Q: The target is a DUF3572 family protein from Paracoccus, possibly just one domain of it: MTDWTRATEIAHAILLHLADDPELIAQLCTETGLDPADLRATTGDAGFVAAMLDFIAADDRRLLDFAASQGVAPETIARLRQAVEAGFVHP

The starting binder is a nanobody, numbered sequentially along its chain: EVQLVESGGGLVQAGGSLGLSCSASGLTVSDALMGWYRQAPGKQREFVARILFTGISDYADTVKGRFTISRDNAKNTVYLQMNSLKPEDTAVYYCSSRELGGPRYWGQGTLVTVSS

Where do they meet?

A: The site includes the target's helical residues E9, H12, L15, L16, A19, I25, L39 and R40, and loop residues D20 and T43. Every structure and outcome here is computed, not measured. Each design is compared with its parent, the best so far, and is carried forward only if it ranks better.

Q: What does L52F do in the binder's CDR2?

A: It ranks far worse. Leucine rests against target L15 and L16, while the phenylalanine design has no reliable placement. The ring may be hard to accommodate in this parent.

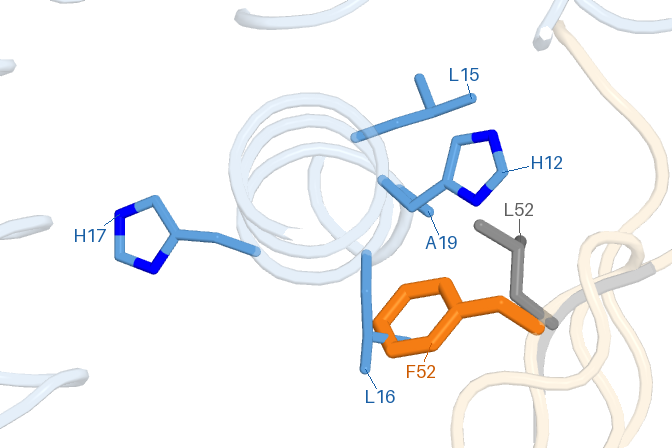
L52F near target L15 and L16, with the old side chain gray, the new one orange and the target blue. Dashes in these pictures mark polar contacts in a single prediction; only those that persist from model to model count as bonds in the text.

Q: And R98K, in CDR3?

A: Predicted binding is far weaker. Arginine forms a salt bridge with target D20 and touches P22. Lysine yields no dependable pose, so positive charge alone seems insufficient.

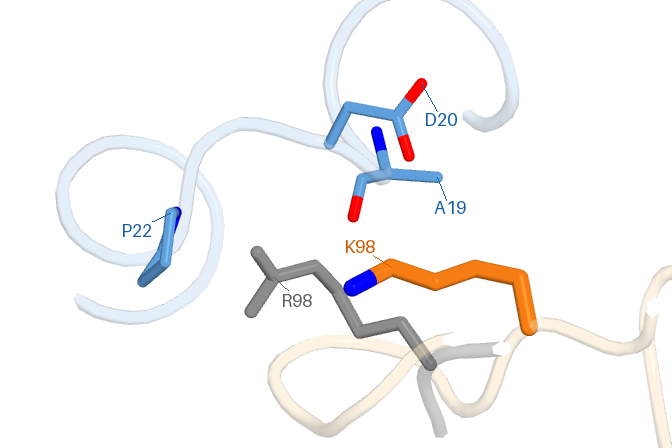
R98K beside target A19, D20 and P22.

Q: What about L100M, also in CDR3?

A: It is predicted to destabilize the complex greatly. Leucine nestles among target A19, I25 and L39; with methionine, docking is uncertain. This hydrophobic patch may prefer a compact, branched chain.

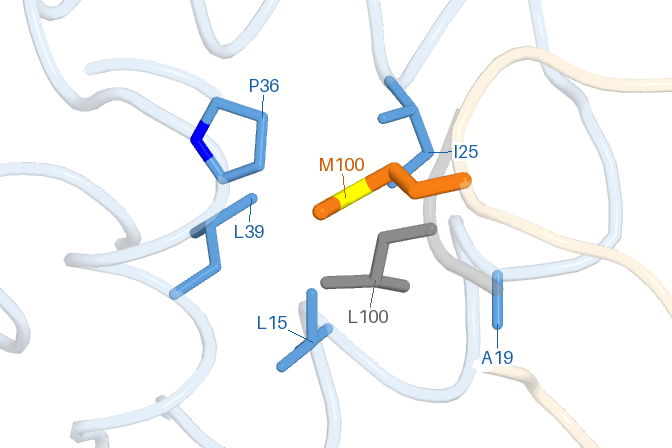
L100M among target A19, I25 and L39.

Q: How do L33F in CDR1 and F53S in CDR2 fare together?

A: Far worse in rank. L33 touches target A19 and D20, and F53 lies against L15 and R40. No trustworthy pose emerges, and either added bulk or the lost ring could be responsible.

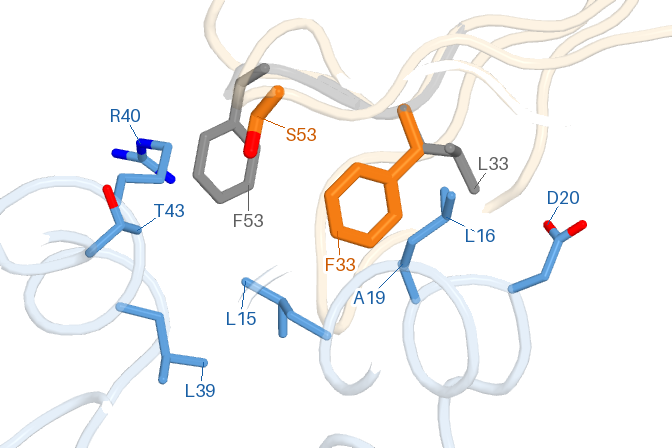
L33F and F53S near target L15, A19, D20 and R40.

Q: What happens with S57V in CDR2?

A: The design ranks worse. Serine and valine both only graze target L16, so the contacts don't explain it.

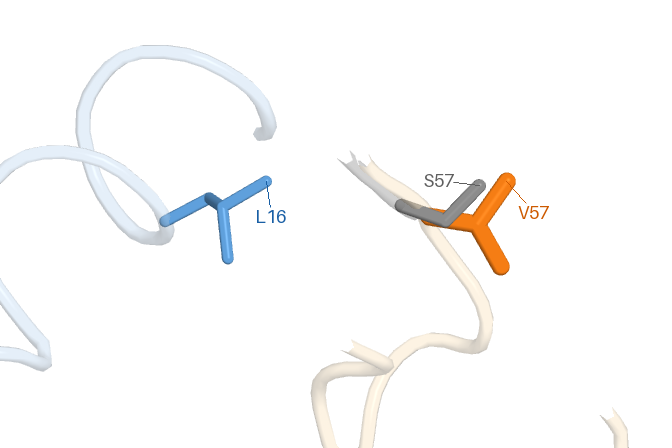
S57V beside target L16.

Q: And L52F with I56F, both in CDR2?

A: The pair ranks worse. F52 adds target H12 to leucine's contacts, while position 56 trades A13 and L16 for T8 and E9, keeping H12. Hydrogen bonds appear from binder T54 to H12 and between the backbones of binder G101 and target A19. However, binder L33 leaves A19 and D20, and framework Y37 loses its bond to D20, which may outweigh the gains.

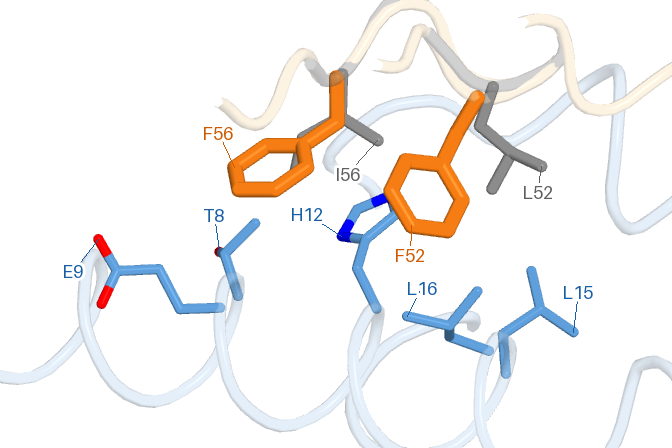
L52F and I56F near target T8, E9, H12, L15 and L16.

Q: What about L52F with T54D, in the same loop?

A: This ranks better and becomes the parent. D54 keeps threonine's contacts with target H12 and T43 and adds a hydrogen bond to H12, a natural partner for a carboxylate. F52 trades L15 for H12 and retains L16. Binder R98 lies closer against D20, though L33 and Y37 lose the same contacts as before. Since L52F alone ranks far worse, aspartate probably matters, but it is never tested alone.

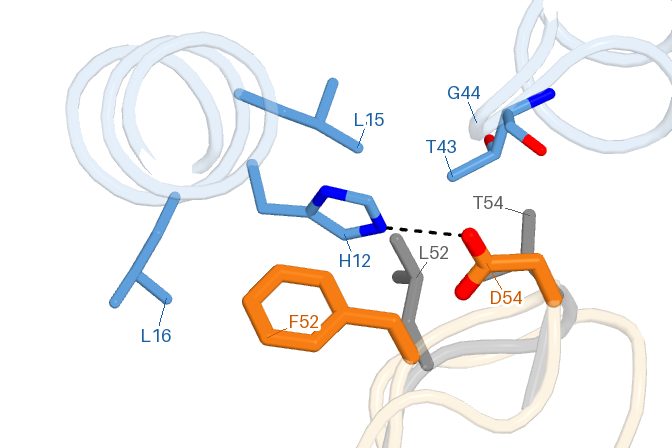
L52F and T54D near target H12, L16 and T43.

Q: How does F53L compare?

A: It is predicted to bind far more weakly. Phenylalanine spans target L15, R40 and T43, whereas leucine leaves the pose unresolved. Hydrophobicity without a broad, flat ring appears inadequate.

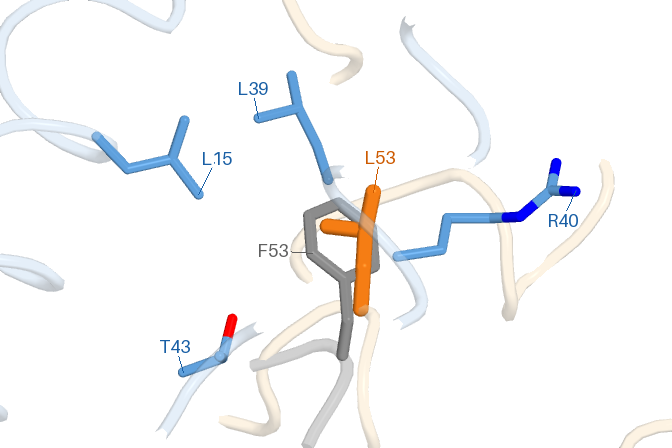
F53L among target L15, R40 and T43.

Q: And F52N with F53A?

A: The ranking is far worse, with no credible placement. The rings that cover target H12, L15 and L16 go together, probably stripping away too much nonpolar surface.

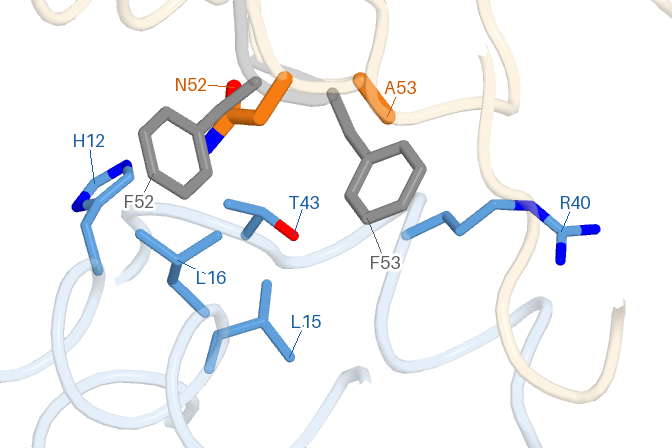
F52N and F53A near target H12, L15, L16 and R40.

Q: What comes of D31P in CDR1 with I56N?

A: A large destabilization is predicted, and the pose is uncertain. Proline cannot reproduce D31's salt bridge to target R40, and asparagine puts a polar group where isoleucine touches H12. Either could be costly.

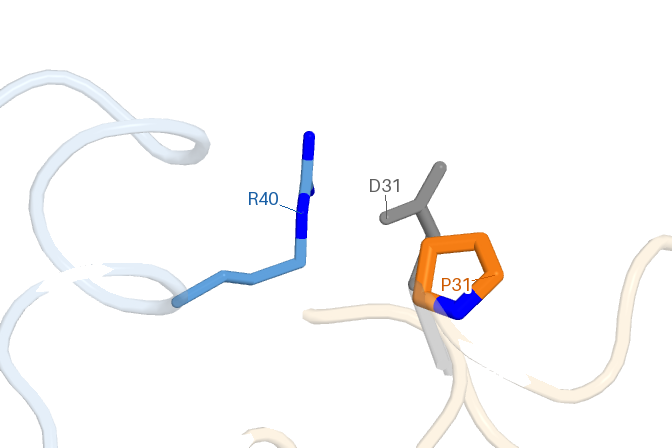
D31P beside target R40.

Q: What about D54A with R98Q?

A: They rank far worse. Alanine loses the hydrogen bond to target H12 and only brushes T43. Glutamine gives up the D20 salt bridge but bonds to A19's backbone. Binder F53 also slips off L15 and T43, while F52 reaches T43. This design alone cannot apportion the blame.

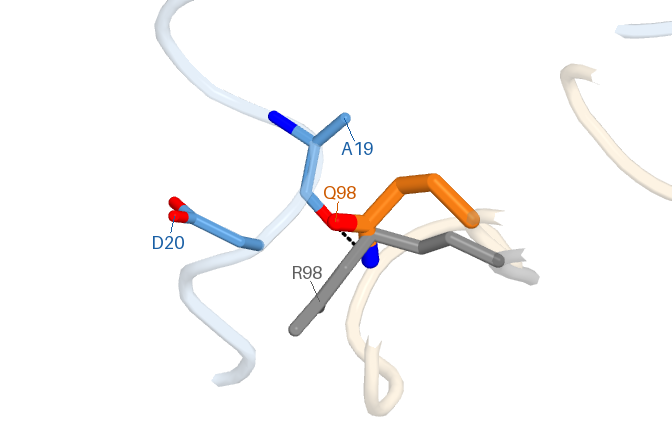
R98Q beside target A19 and D20.

Q: And D31N with I56F?

A: Predicted binding is tighter, and both pass into the new parent. N31 replaces the salt bridge to target R40 with a hydrogen bond. F56 reaches E9 as well as H12, plausibly covering more of the helix than isoleucine. Neither replacement is isolated, so the credit stays with the pair.

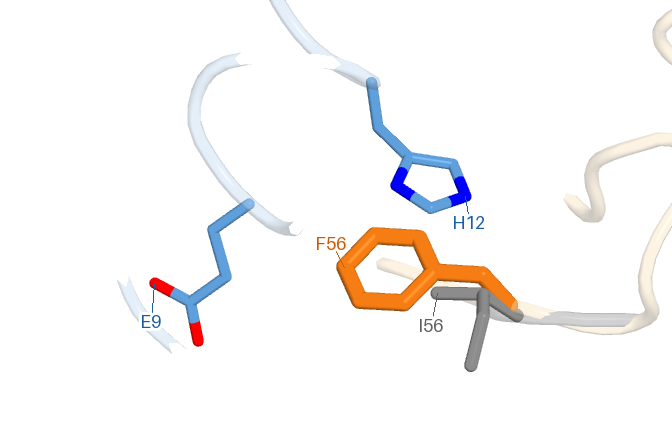
I56F beside target E9 and H12.

Q: What does F53H do?

A: It ranks far worse. Phenylalanine's contacts with target L15, R40 and T43 give way to an undetermined pose. Histidine is aromatic, but perhaps too small and polar here.

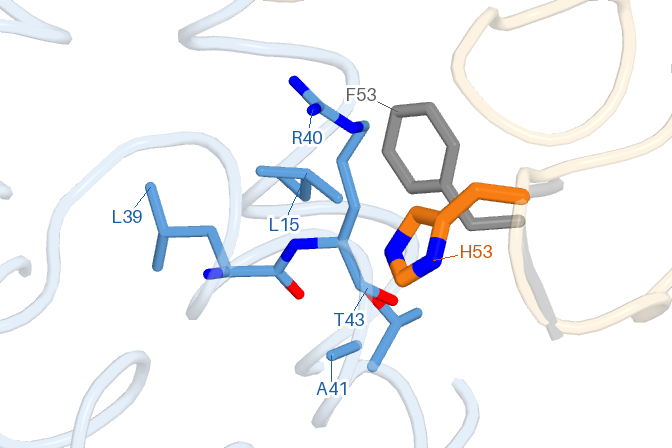
F53H among target L15, R40 and T43.

Q: How about F53S with L100Y?

A: Much weaker binding is predicted. The nanobody docks differently, with Y100 against target L64 and P74 and S53 skimming E75. Both positions abandon their contacts around L15, suggesting that the original residues help hold the binder there.

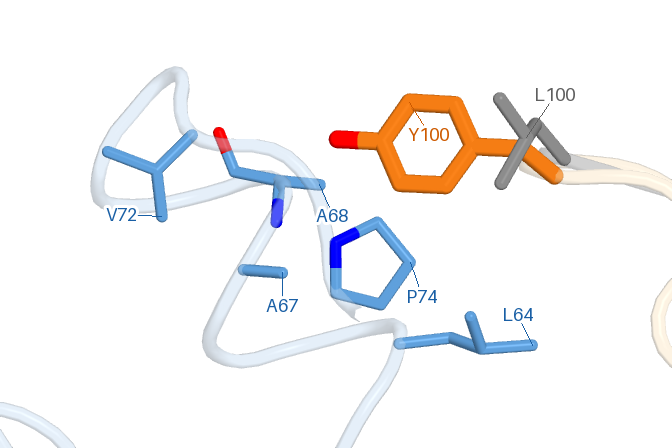
L100Y near target L64 and P74.

Q: And L100G with G101P, in CDR3?

A: This ranks far worse and finds no convincing pose. Glycine removes the side chain touching target L15, A19, I25 and L39. Proline lacks a backbone NH and restricts the loop, which could disrupt G101's bond to A19.

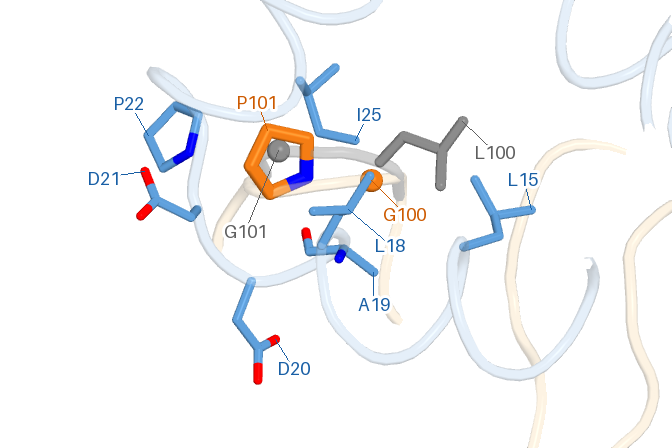
L100G and G101P near target L15, A19 and I25.

Q: What does R98Q do alone?

A: It is predicted to stabilize the complex, making this the parent. Glutamine still touches target A19 and D20, exchanging the salt bridge for a hydrogen bond to A19's backbone. Its neutral amide may be cheaper to bury. That points to D54A as the earlier liability, although the parents differ.

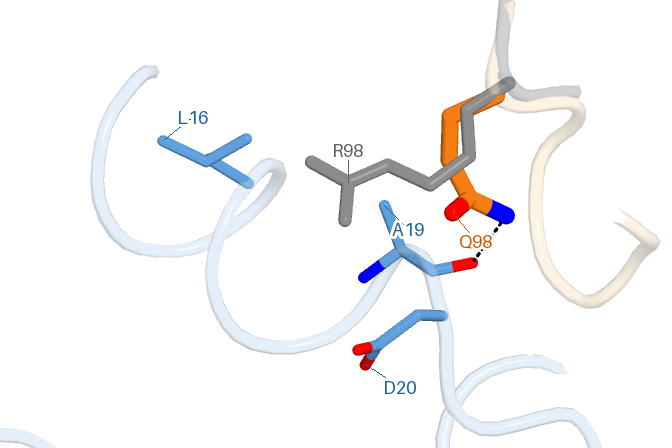
R98Q near target L16, A19 and D20.

Q: What about R50Q in CDR2 with D54S?

A: The design ranks far worse. Position 50 still touches target L16, but serine loses the bond to H12 and hardly reaches it or T43. Binder N31 also loses its bond to R40, while F56 gains T8. This echoes D54A, though R50Q may contribute.

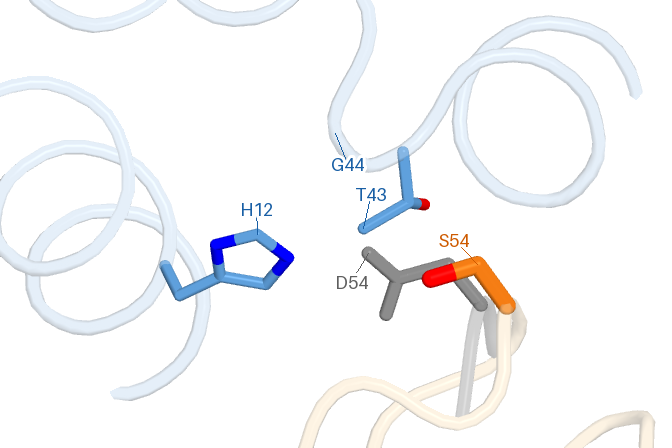
D54S near target H12 and T43.

Q: And D54E with G101Q?

A: They are predicted to destabilize the complex substantially. Glutamate keeps a hydrogen bond to target H12, but Q101 touches I25 instead of bonding to A19. The pose shifts, taking binder L100 off A19 and I25, and Q98 off D20. Either larger side chain might force that movement.

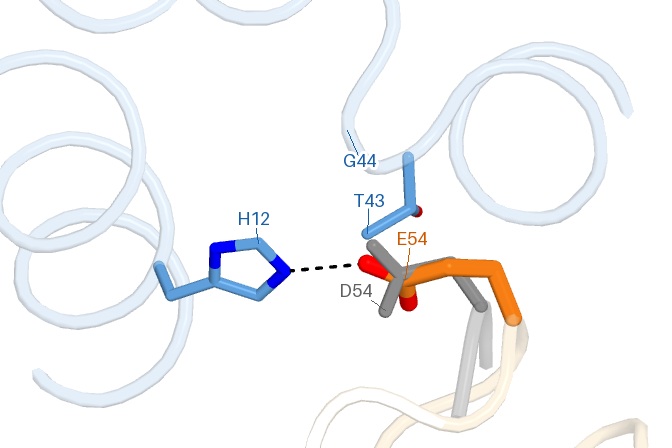
D54E near target H12 and T43.

Q: How do F56N and G101L fare?

A: They rank far worse, with no settled pose. The ring against target E9 and H12 disappears, and leucine may crowd the backbone's approach to A19. Their effects cannot be separated.

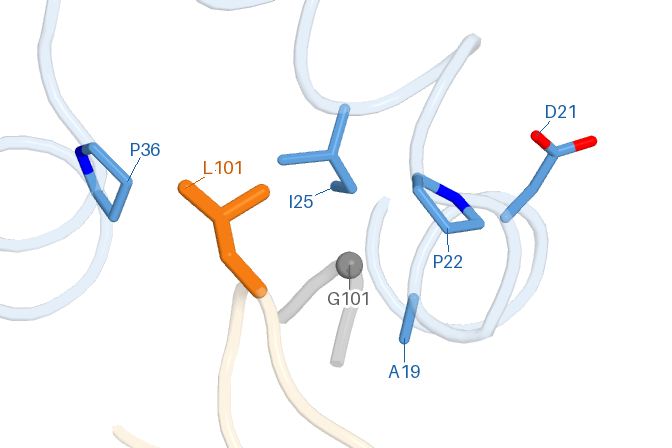
G101L near target A19, P22 and I25.

Q: Which design is best overall?

A: The one carrying D31N, L52F, T54D, I56F and R98Q. It ranks far better than the start and has a confidently predicted interface: EVQLVESGGGLVQAGGSLGLSCSASGLTVSNALMGWYRQAPGKQREFVARIFFDGFSDYADTVKGRFTISRDNAKNTVYLQMNSLKPEDTAVYYCSSQELGGPRYWGQGTLVTVSS

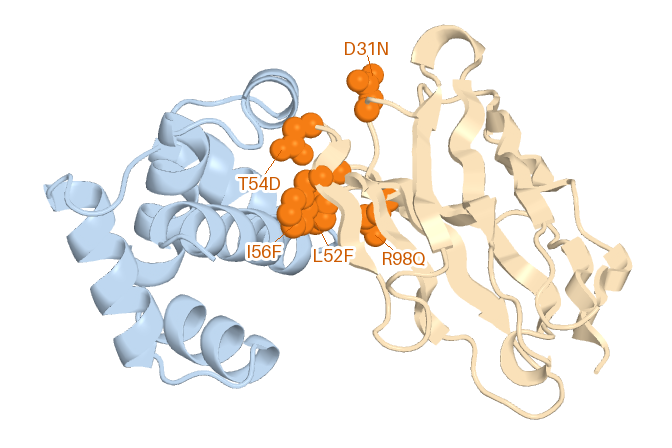
The final complex, with the target pale blue, the binder pale orange and the changed side chains as orange spheres.

Q: What does this target want from a binder?

A: The predictions favor nonpolar cover edged with well-placed hydrogen bonds. Binder F53 spans target L15, R40 and T43, and L100 fills the patch of L15, A19, I25 and L39. These have the clearest support, since even similar side chains rank far worse.

Around target H12, the predictions favor a short carboxylate at binder position 54, flanked by phenylalanines at 52 and 56, though these help only in tested combinations. Neutral amides serve at 31, facing target R40, and at 98, facing A19's backbone, where glycine at 101 also bonds.

They argue against shrinking 53 or making it polar, swapping L100, placing lysine at 98, and adding the 52 ring alone to the starting binder. Paired replacements also caution against changing D54, putting asparagine at 56, or giving 101 a side chain.